Q: The target is a YCII-related domain-containing protein from Chlorellaceae: MQASAASGNTYHVLQYKFVPDMETKRAPVRQAHLDYLKNLADEKKLAMGGALVEPLDSSLLIFRNISKEEVEKIAVEDPYTKGDLVAEWTVRRYMRVVGDAE

The starting minibinder is: GYSEEEDERARQEMARAAKRARKEAEKYKGNKEKLEEIKKELEKELESIKGKMDPERAERVIRFYLFRFEYAVEKLMAAR

Structure prediction before any mutation:
Amino acid sequence: MQASAASGNTYHVLQYKFVPDMETKRAPVRQAHLDYLKNLADEKKLAMGGALVEPLDSSLLIFRNISKEEVEKIAVEDPYTKGDLVAEWTVRRYMRVVGDAE
Amino acid sequence: GYSEEEDERARQEMARAAKRARKEAEKYKGNKEKLEEIKKELEKELESIKGKMDPERAERVIRFYLFRFEYAVEKLMAAR
């Protein structure tokens, strides 16, 4: 079985815009958020996740092989969303041209 | 346009309205008619706040809170 035969992978980008003062406000829920993302990566749904810094005002999370609707449900259940730290999000289909994001 | 402070204040009004709607919805698990009434009231409330912030951002924020409300309704209709 070829692991590299996944040339048909689909990707979606979830972008959060954070509330003001995110660095301070996230402190009580940050570990829960990191654990949430680690589980999604372990399930092979999250290919890359991180935050934009200097300033800490947004995140970019790249998902693979799940629908836009599933990504939106993942976002609703995120500890950051439940903690009212997310001001808005967008989810868009992403075409991978380069990079190892299997 | 609108200042960042004005936009954030309006967003917080929308957030509070949506949170109240989700909390009220919890009283009516399985009651589709009442949940739809609550949704319509939330839509009216969000629309009334819309003029206090940048129009393009207002549209995105309204969609964001309506999606979160619909998700909550989906769980309340499927609960257990």

All structures and outcomes here are computed predictions, not measurements.

Is the binder better, worse or the same with histidine in place of Tyr2 and aspartate in place of Glu8?

A: Worse, by prediction. Binder position 2 makes no steady contact either way, and the shorter Asp8 still touches target Pro20. Binder Lys19 loses its salt bridge to target Asp84, which may explain the decline. The starting design remains the parent.

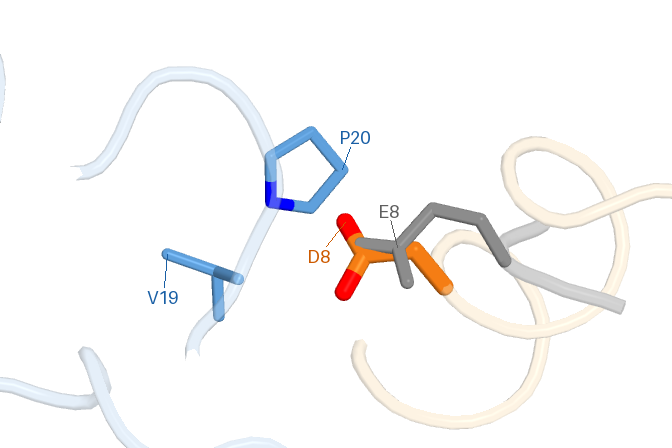
Aspartate (orange) in place of Glu8 (gray), beside target Val19 and Pro20 (blue). Only one of the repeated predictions is pictured each time, with dashes for its possible hydrogen bonds; the text follows the consensus of the predictions, so the two can differ.

Q: How does tyrosine in place of Phe67 alter recognition of the target?

A: Predicted recognition is about unchanged. Either ring, on binder helix 3, lies against target Glu72, Val76 and Trp89, so the hydroxyl seems to add little. The parent stays.

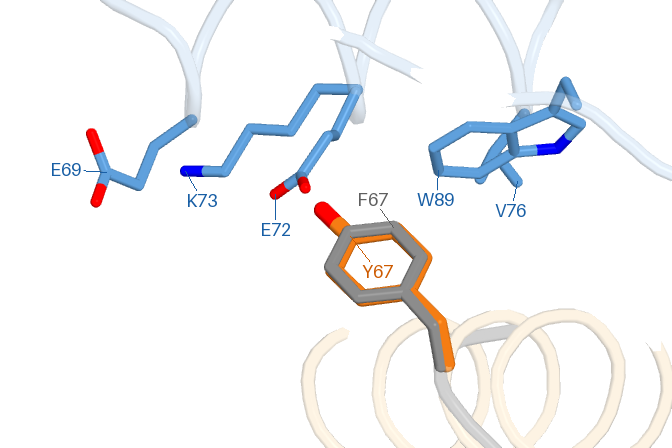
Tyrosine in place of Phe67, with target Glu72, Val76 and Trp89.

Q: Are tyrosine in place of Arg60 and asparagine in place of Arg68 favourable changes?

A: No, they are predicted to be strongly unfavourable. The parent's arginines form salt bridges with target Glu88 and Asp84 respectively, and the variant cannot be placed reliably. Losing both positive charges is a plausible cause. Neither change is kept.

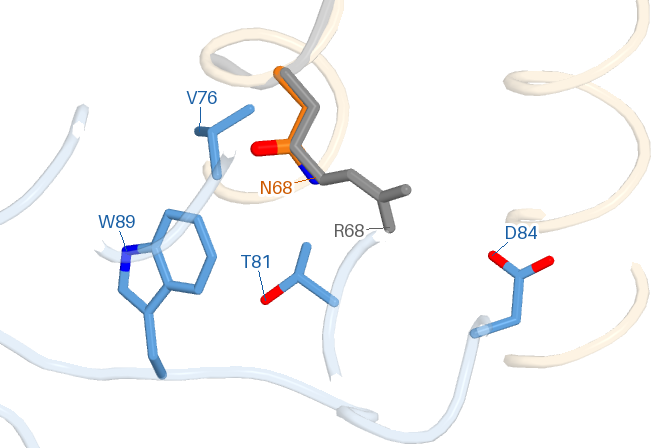
Asparagine in place of Arg68, overlaid on the parent's pose near target Thr81 and Asp84.

Q: Is methionine in place of Arg57 better, worse or the same?

A: Far worse in the prediction, so Arg57 stays. Although close to the positive target Lys17, it pairs with target Glu88. Neutral methionine leaves no dependable pose, suggesting that this bridge helps anchor the binder.

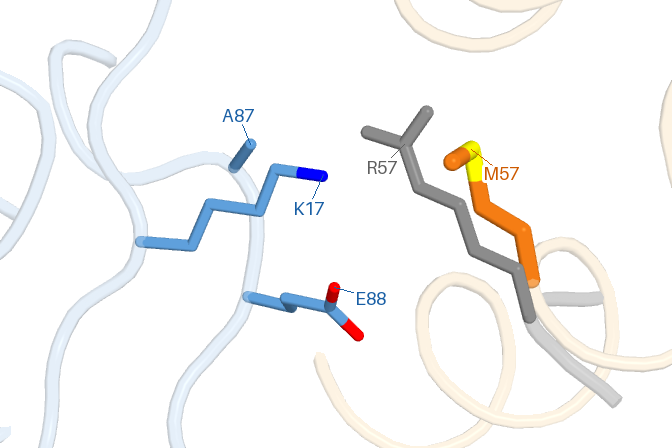
Methionine in place of Arg57, with target Lys17, Ala87 and Glu88.

Q: How does recognition respond to histidine in place of Glu8, tryptophan in place of Arg60 and arginine in place of Glu74?

A: Modelled recognition worsens sharply. In the parent, Glu8 touches target Pro20, while Arg60 and Glu74 pair with target Glu88 and Lys73. The variant's placement is uncertain. Disrupted charge pairing may be responsible, but no single change can be blamed, and all are dropped.

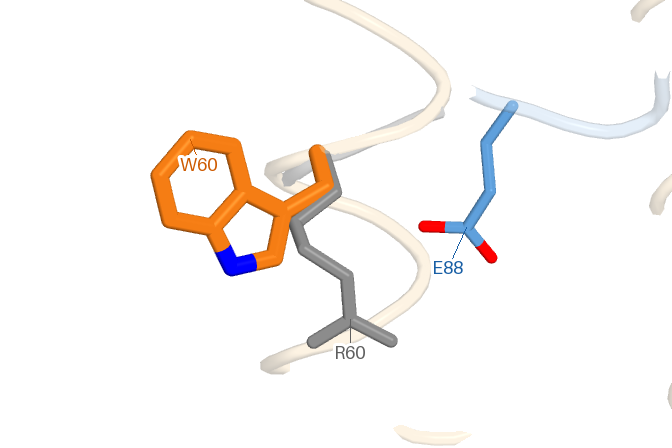
Tryptophan in place of Arg60, overlaid on the parent's pose near target Glu88.

Q: Is methionine in place of Phe64 favourable?

A: Yes, by prediction, and this becomes the parent. The ring lay along target Val86, Ala87, Glu88 and Trp89, whereas methionine touches only the last two. Binder Arg60 now reaches target Thr90, binder Arg68 reaches target Trp89, and binder Phe67 trades target Trp89 for Lys73. A flexible side chain may let helix 3 settle better against the target's strand.

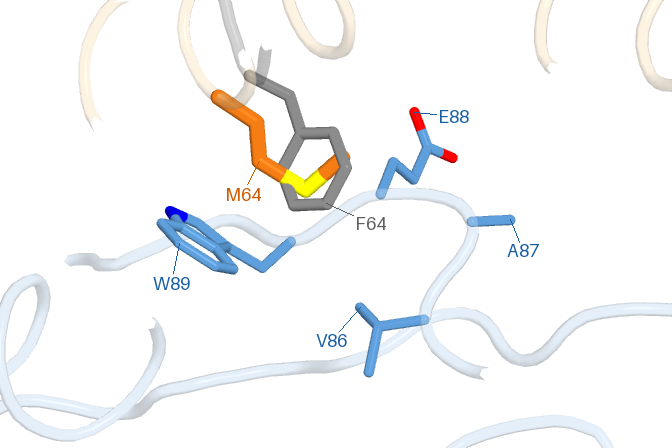
Methionine in place of Phe64, with target Val86 through Trp89.

Q: Is the binder better, worse or the same with lysine in place of Arg11 and alanine in place of Glu74?

A: Far worse, as modelled, so the parent stands. Arg11, on binder helix 1, rested against target Ala87. In a different pose, Lys11 pairs with target Asp84 and hydrogen-bonds to the backbone of target Lys82. Alanine gives up the salt bridge to target Lys73. Either change could drive the shift.

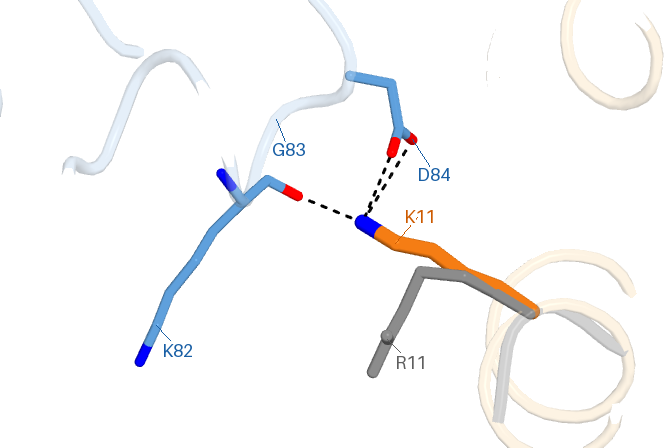
Lysine in place of Arg11 near target Lys82 and Asp84, with the parent overlaid on the variant's pose.

Q: How does valine in place of Phe67 alter recognition?

A: Computed recognition is much the same. Valine keeps target Glu72, loses Lys73 and Val76, and gains Trp89, so a ring appears unnecessary here. The parent retains Phe67.

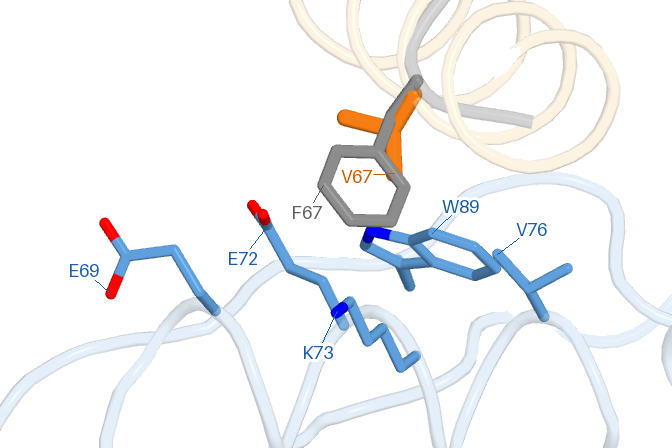
Valine in place of Phe67, with target Glu72, Lys73, Val76 and Trp89.

Q: Is isoleucine in place of Arg11 a favourable step?

A: No, it is predicted to be unfavourable and is dropped. Both residues touch target Ala87. Binder Val61 gains contact with target Glu88, while binder Arg60 loses target Thr90. Arginine's reach or charge may matter beyond simple packing.

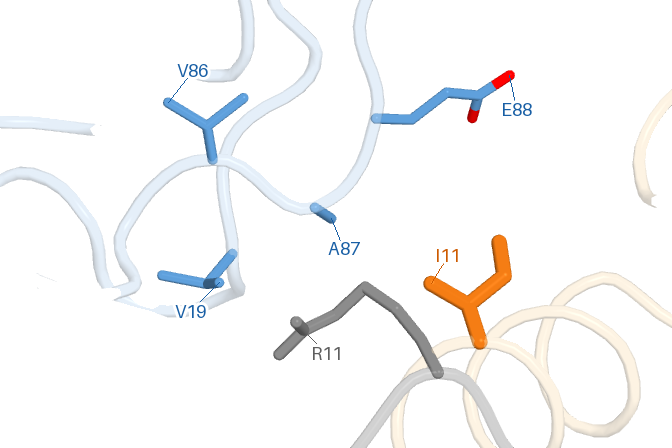
Isoleucine in place of Arg11, with target Val19 and Ala87.

Q: Is isoleucine in place of Glu8 better, worse or the same?

A: Worse, by prediction, so Glu8 stays. Both side chains lie against target Pro20, and the contacts do not explain the difference.

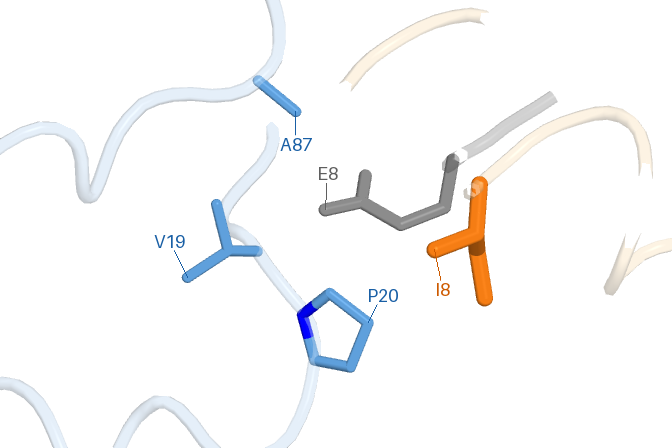
Isoleucine in place of Glu8, with target Val19, Pro20 and Ala87.

Q: What happens to recognition with glutamine in place of both Ala15 and Tyr65, and valine in place of Phe67?

A: Predicted recognition improves, and all three enter the parent. Gln15 reaches target Asp84, where alanine had no steady contact. Gln65 gives up tyrosine's faint touch on target Val86, and Val67 again meets target Glu72 and Trp89. Binder Met64 gains target Val86, while binder Arg68 loses target Trp89. Valine alone was neutral, so the gain probably involves one or both glutamines, perhaps in combination with it.

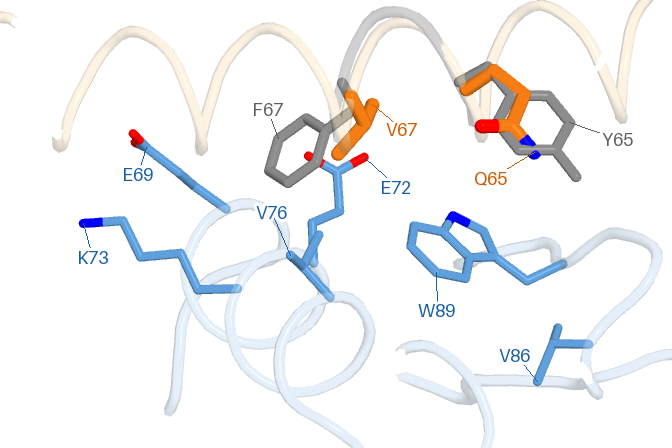
Valine in place of Phe67 and glutamine in place of Tyr65, with target Glu72, Val86 and Trp89.

Q: Is aspartate in place of Glu74 favourable?

A: It is predicted to be roughly neutral. The shorter acid loses the salt bridge to target Lys73, suggesting that this pairing contributes little. The parent keeps Glu74.

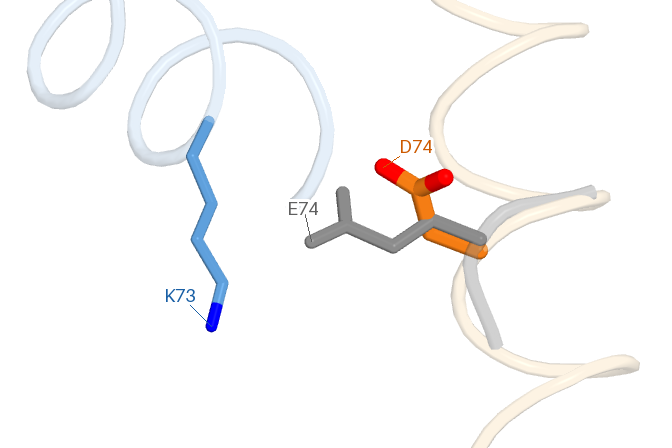
Aspartate in place of Glu74, with target Lys73.

Q: Is the binder better, worse or the same with histidine in place of both Arg11 and Lys19, and phenylalanine in place of Met64?

A: Far worse, as computed, and no reliable pose emerges. The parent's Arg11 touches target Ala87, its Lys19 pairs with target Asp84, and its Met64 spans target Val86 through Trp89. Disturbing any of these could contribute, and none of the changes is kept.

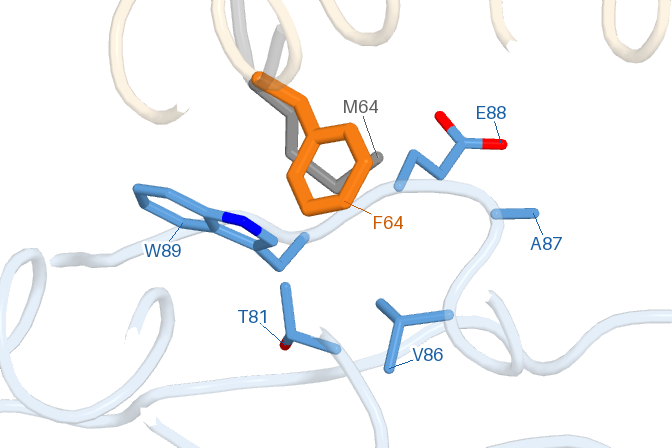
Phenylalanine in place of Met64, with target Thr81 and Val86 through Trp89.

Q: How do leucine in place of Arg11 and tyrosine in place of Met64 alter recognition?

A: Predicted recognition worsens greatly. Leucine still touches target Ala87, and tyrosine keeps methionine's contacts while hydrogen-bonding to the backbone of target Val86. Binder Gln15 adds a hydrogen bond to the backbone of target Asp84, but binder Val67 loses target Glu72. The extra bonds apparently fail to compensate, and the parent stays.

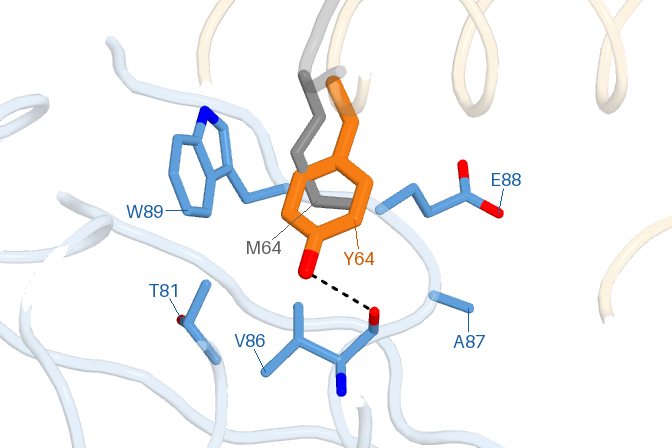
Tyrosine in place of Met64, with target Val86 through Trp89.

Q: Are phenylalanine in place of Arg11 and tryptophan in place of Met64 favourable?

A: No, the prediction is strongly unfavourable, and both are dropped. Phe11 touches target Val19 as well as Ala87. Trp64 reaches target Thr81 but leaves Ala87 and Glu88, and binder Val67 again loses target Glu72. The bulky ring may displace helix 3, though losing Arg11 could also matter.

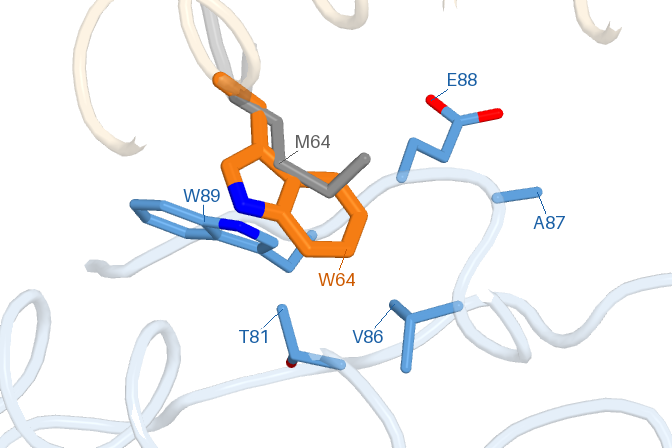
Tryptophan in place of Met64, with target Thr81, Val86 and Trp89.

Q: Is the binder better, worse or the same with glutamate in place of Arg57 and lysine in place of Tyr71?

A: Far worse, by prediction, so the parent stands. Its Arg57 pairs with target Glu88, and its Tyr71 lies against target Lys73 and Val76. The variant sits differently, with neither new residue in steady contact. In the parent's pose each would face a like charge, so repulsion is plausible.

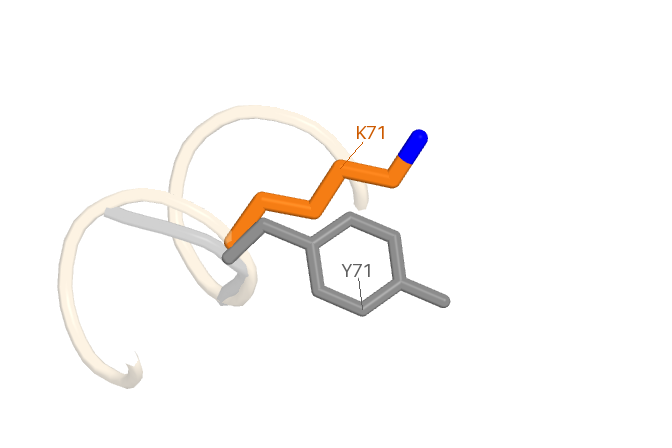
Lysine in place of Tyr71, with the parent overlaid on the variant's pose.

Q: How do histidine in place of Arg63 and lysine in place of Glu70 alter recognition?

A: Modelled recognition improves, making this the parent. Neither old residue contacted the target steadily, nor does Lys70. His63 rests against target Glu72 and hydrogen-bonds to it, which makes it the likelier contributor, although this step does not separate the two.

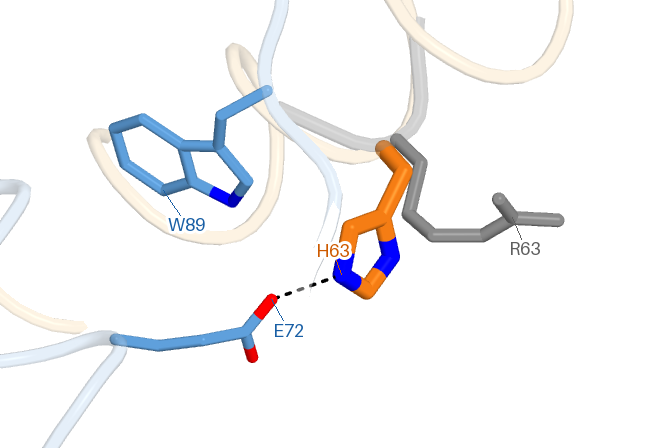
Histidine in place of Arg63, with target Glu72 and Trp89.

Q: Are alanine in place of Arg11 and lysine in place of Arg60 favourable?

A: No, they are predicted to be unfavourable and are dropped. Alanine loses target Ala87. Lys60 still touches target Glu88 and Thr90 but lacks the salt bridge, perhaps because arginine's broader charged tip fits better. A new bridge from binder Glu4 to target Lys17 seems not to make up for this.

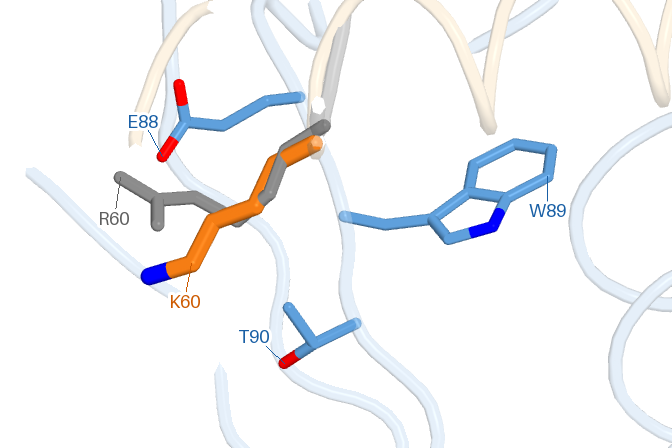
Lysine in place of Arg60, with target Glu88, Trp89 and Thr90.

Q: Which design is best overall?

A: The current parent, predicted to bind far better than the start, with a confidently modelled interface. It carries Gln15, His63, Met64, Gln65, Val67 and Lys70.

Its sequence is: GYSEEEDERARQEMQRAAKRARKEAEKYKGNKEKLEEIKKELEKELESIKGKMDPERAERVIHMQLVRFKYAVEKLMAAR

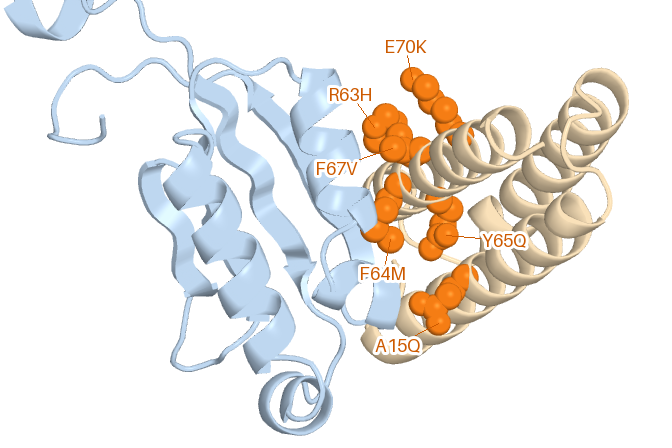
The final complex, with the target pale blue, the binder pale orange and the changed side chains as orange spheres.

Q: What does this target want from a binder?

A: The predictions favour positive side chains facing its acids: binder Arg57 and Arg60 at target Glu88, binder Lys19 and Arg68 at target Asp84, and binder Lys75, never varied, at target Glu77.

Along binder helix 3, they favour flexible Met64 against target Val86 through Trp89. The best design also sets His63 against target Glu72 and Tyr71 against target Lys73 and Val76, while binder position 67 accepts valine or a ring. On helix 1, they favour Glu8 by target Pro20, Arg11 by target Ala87 and possibly Gln15 by target Asp84.

They argue against removing the binder's interface arginines, putting isoleucine at position 8 or 11, and placing a ring at 64, though only phenylalanine is compared there in isolation.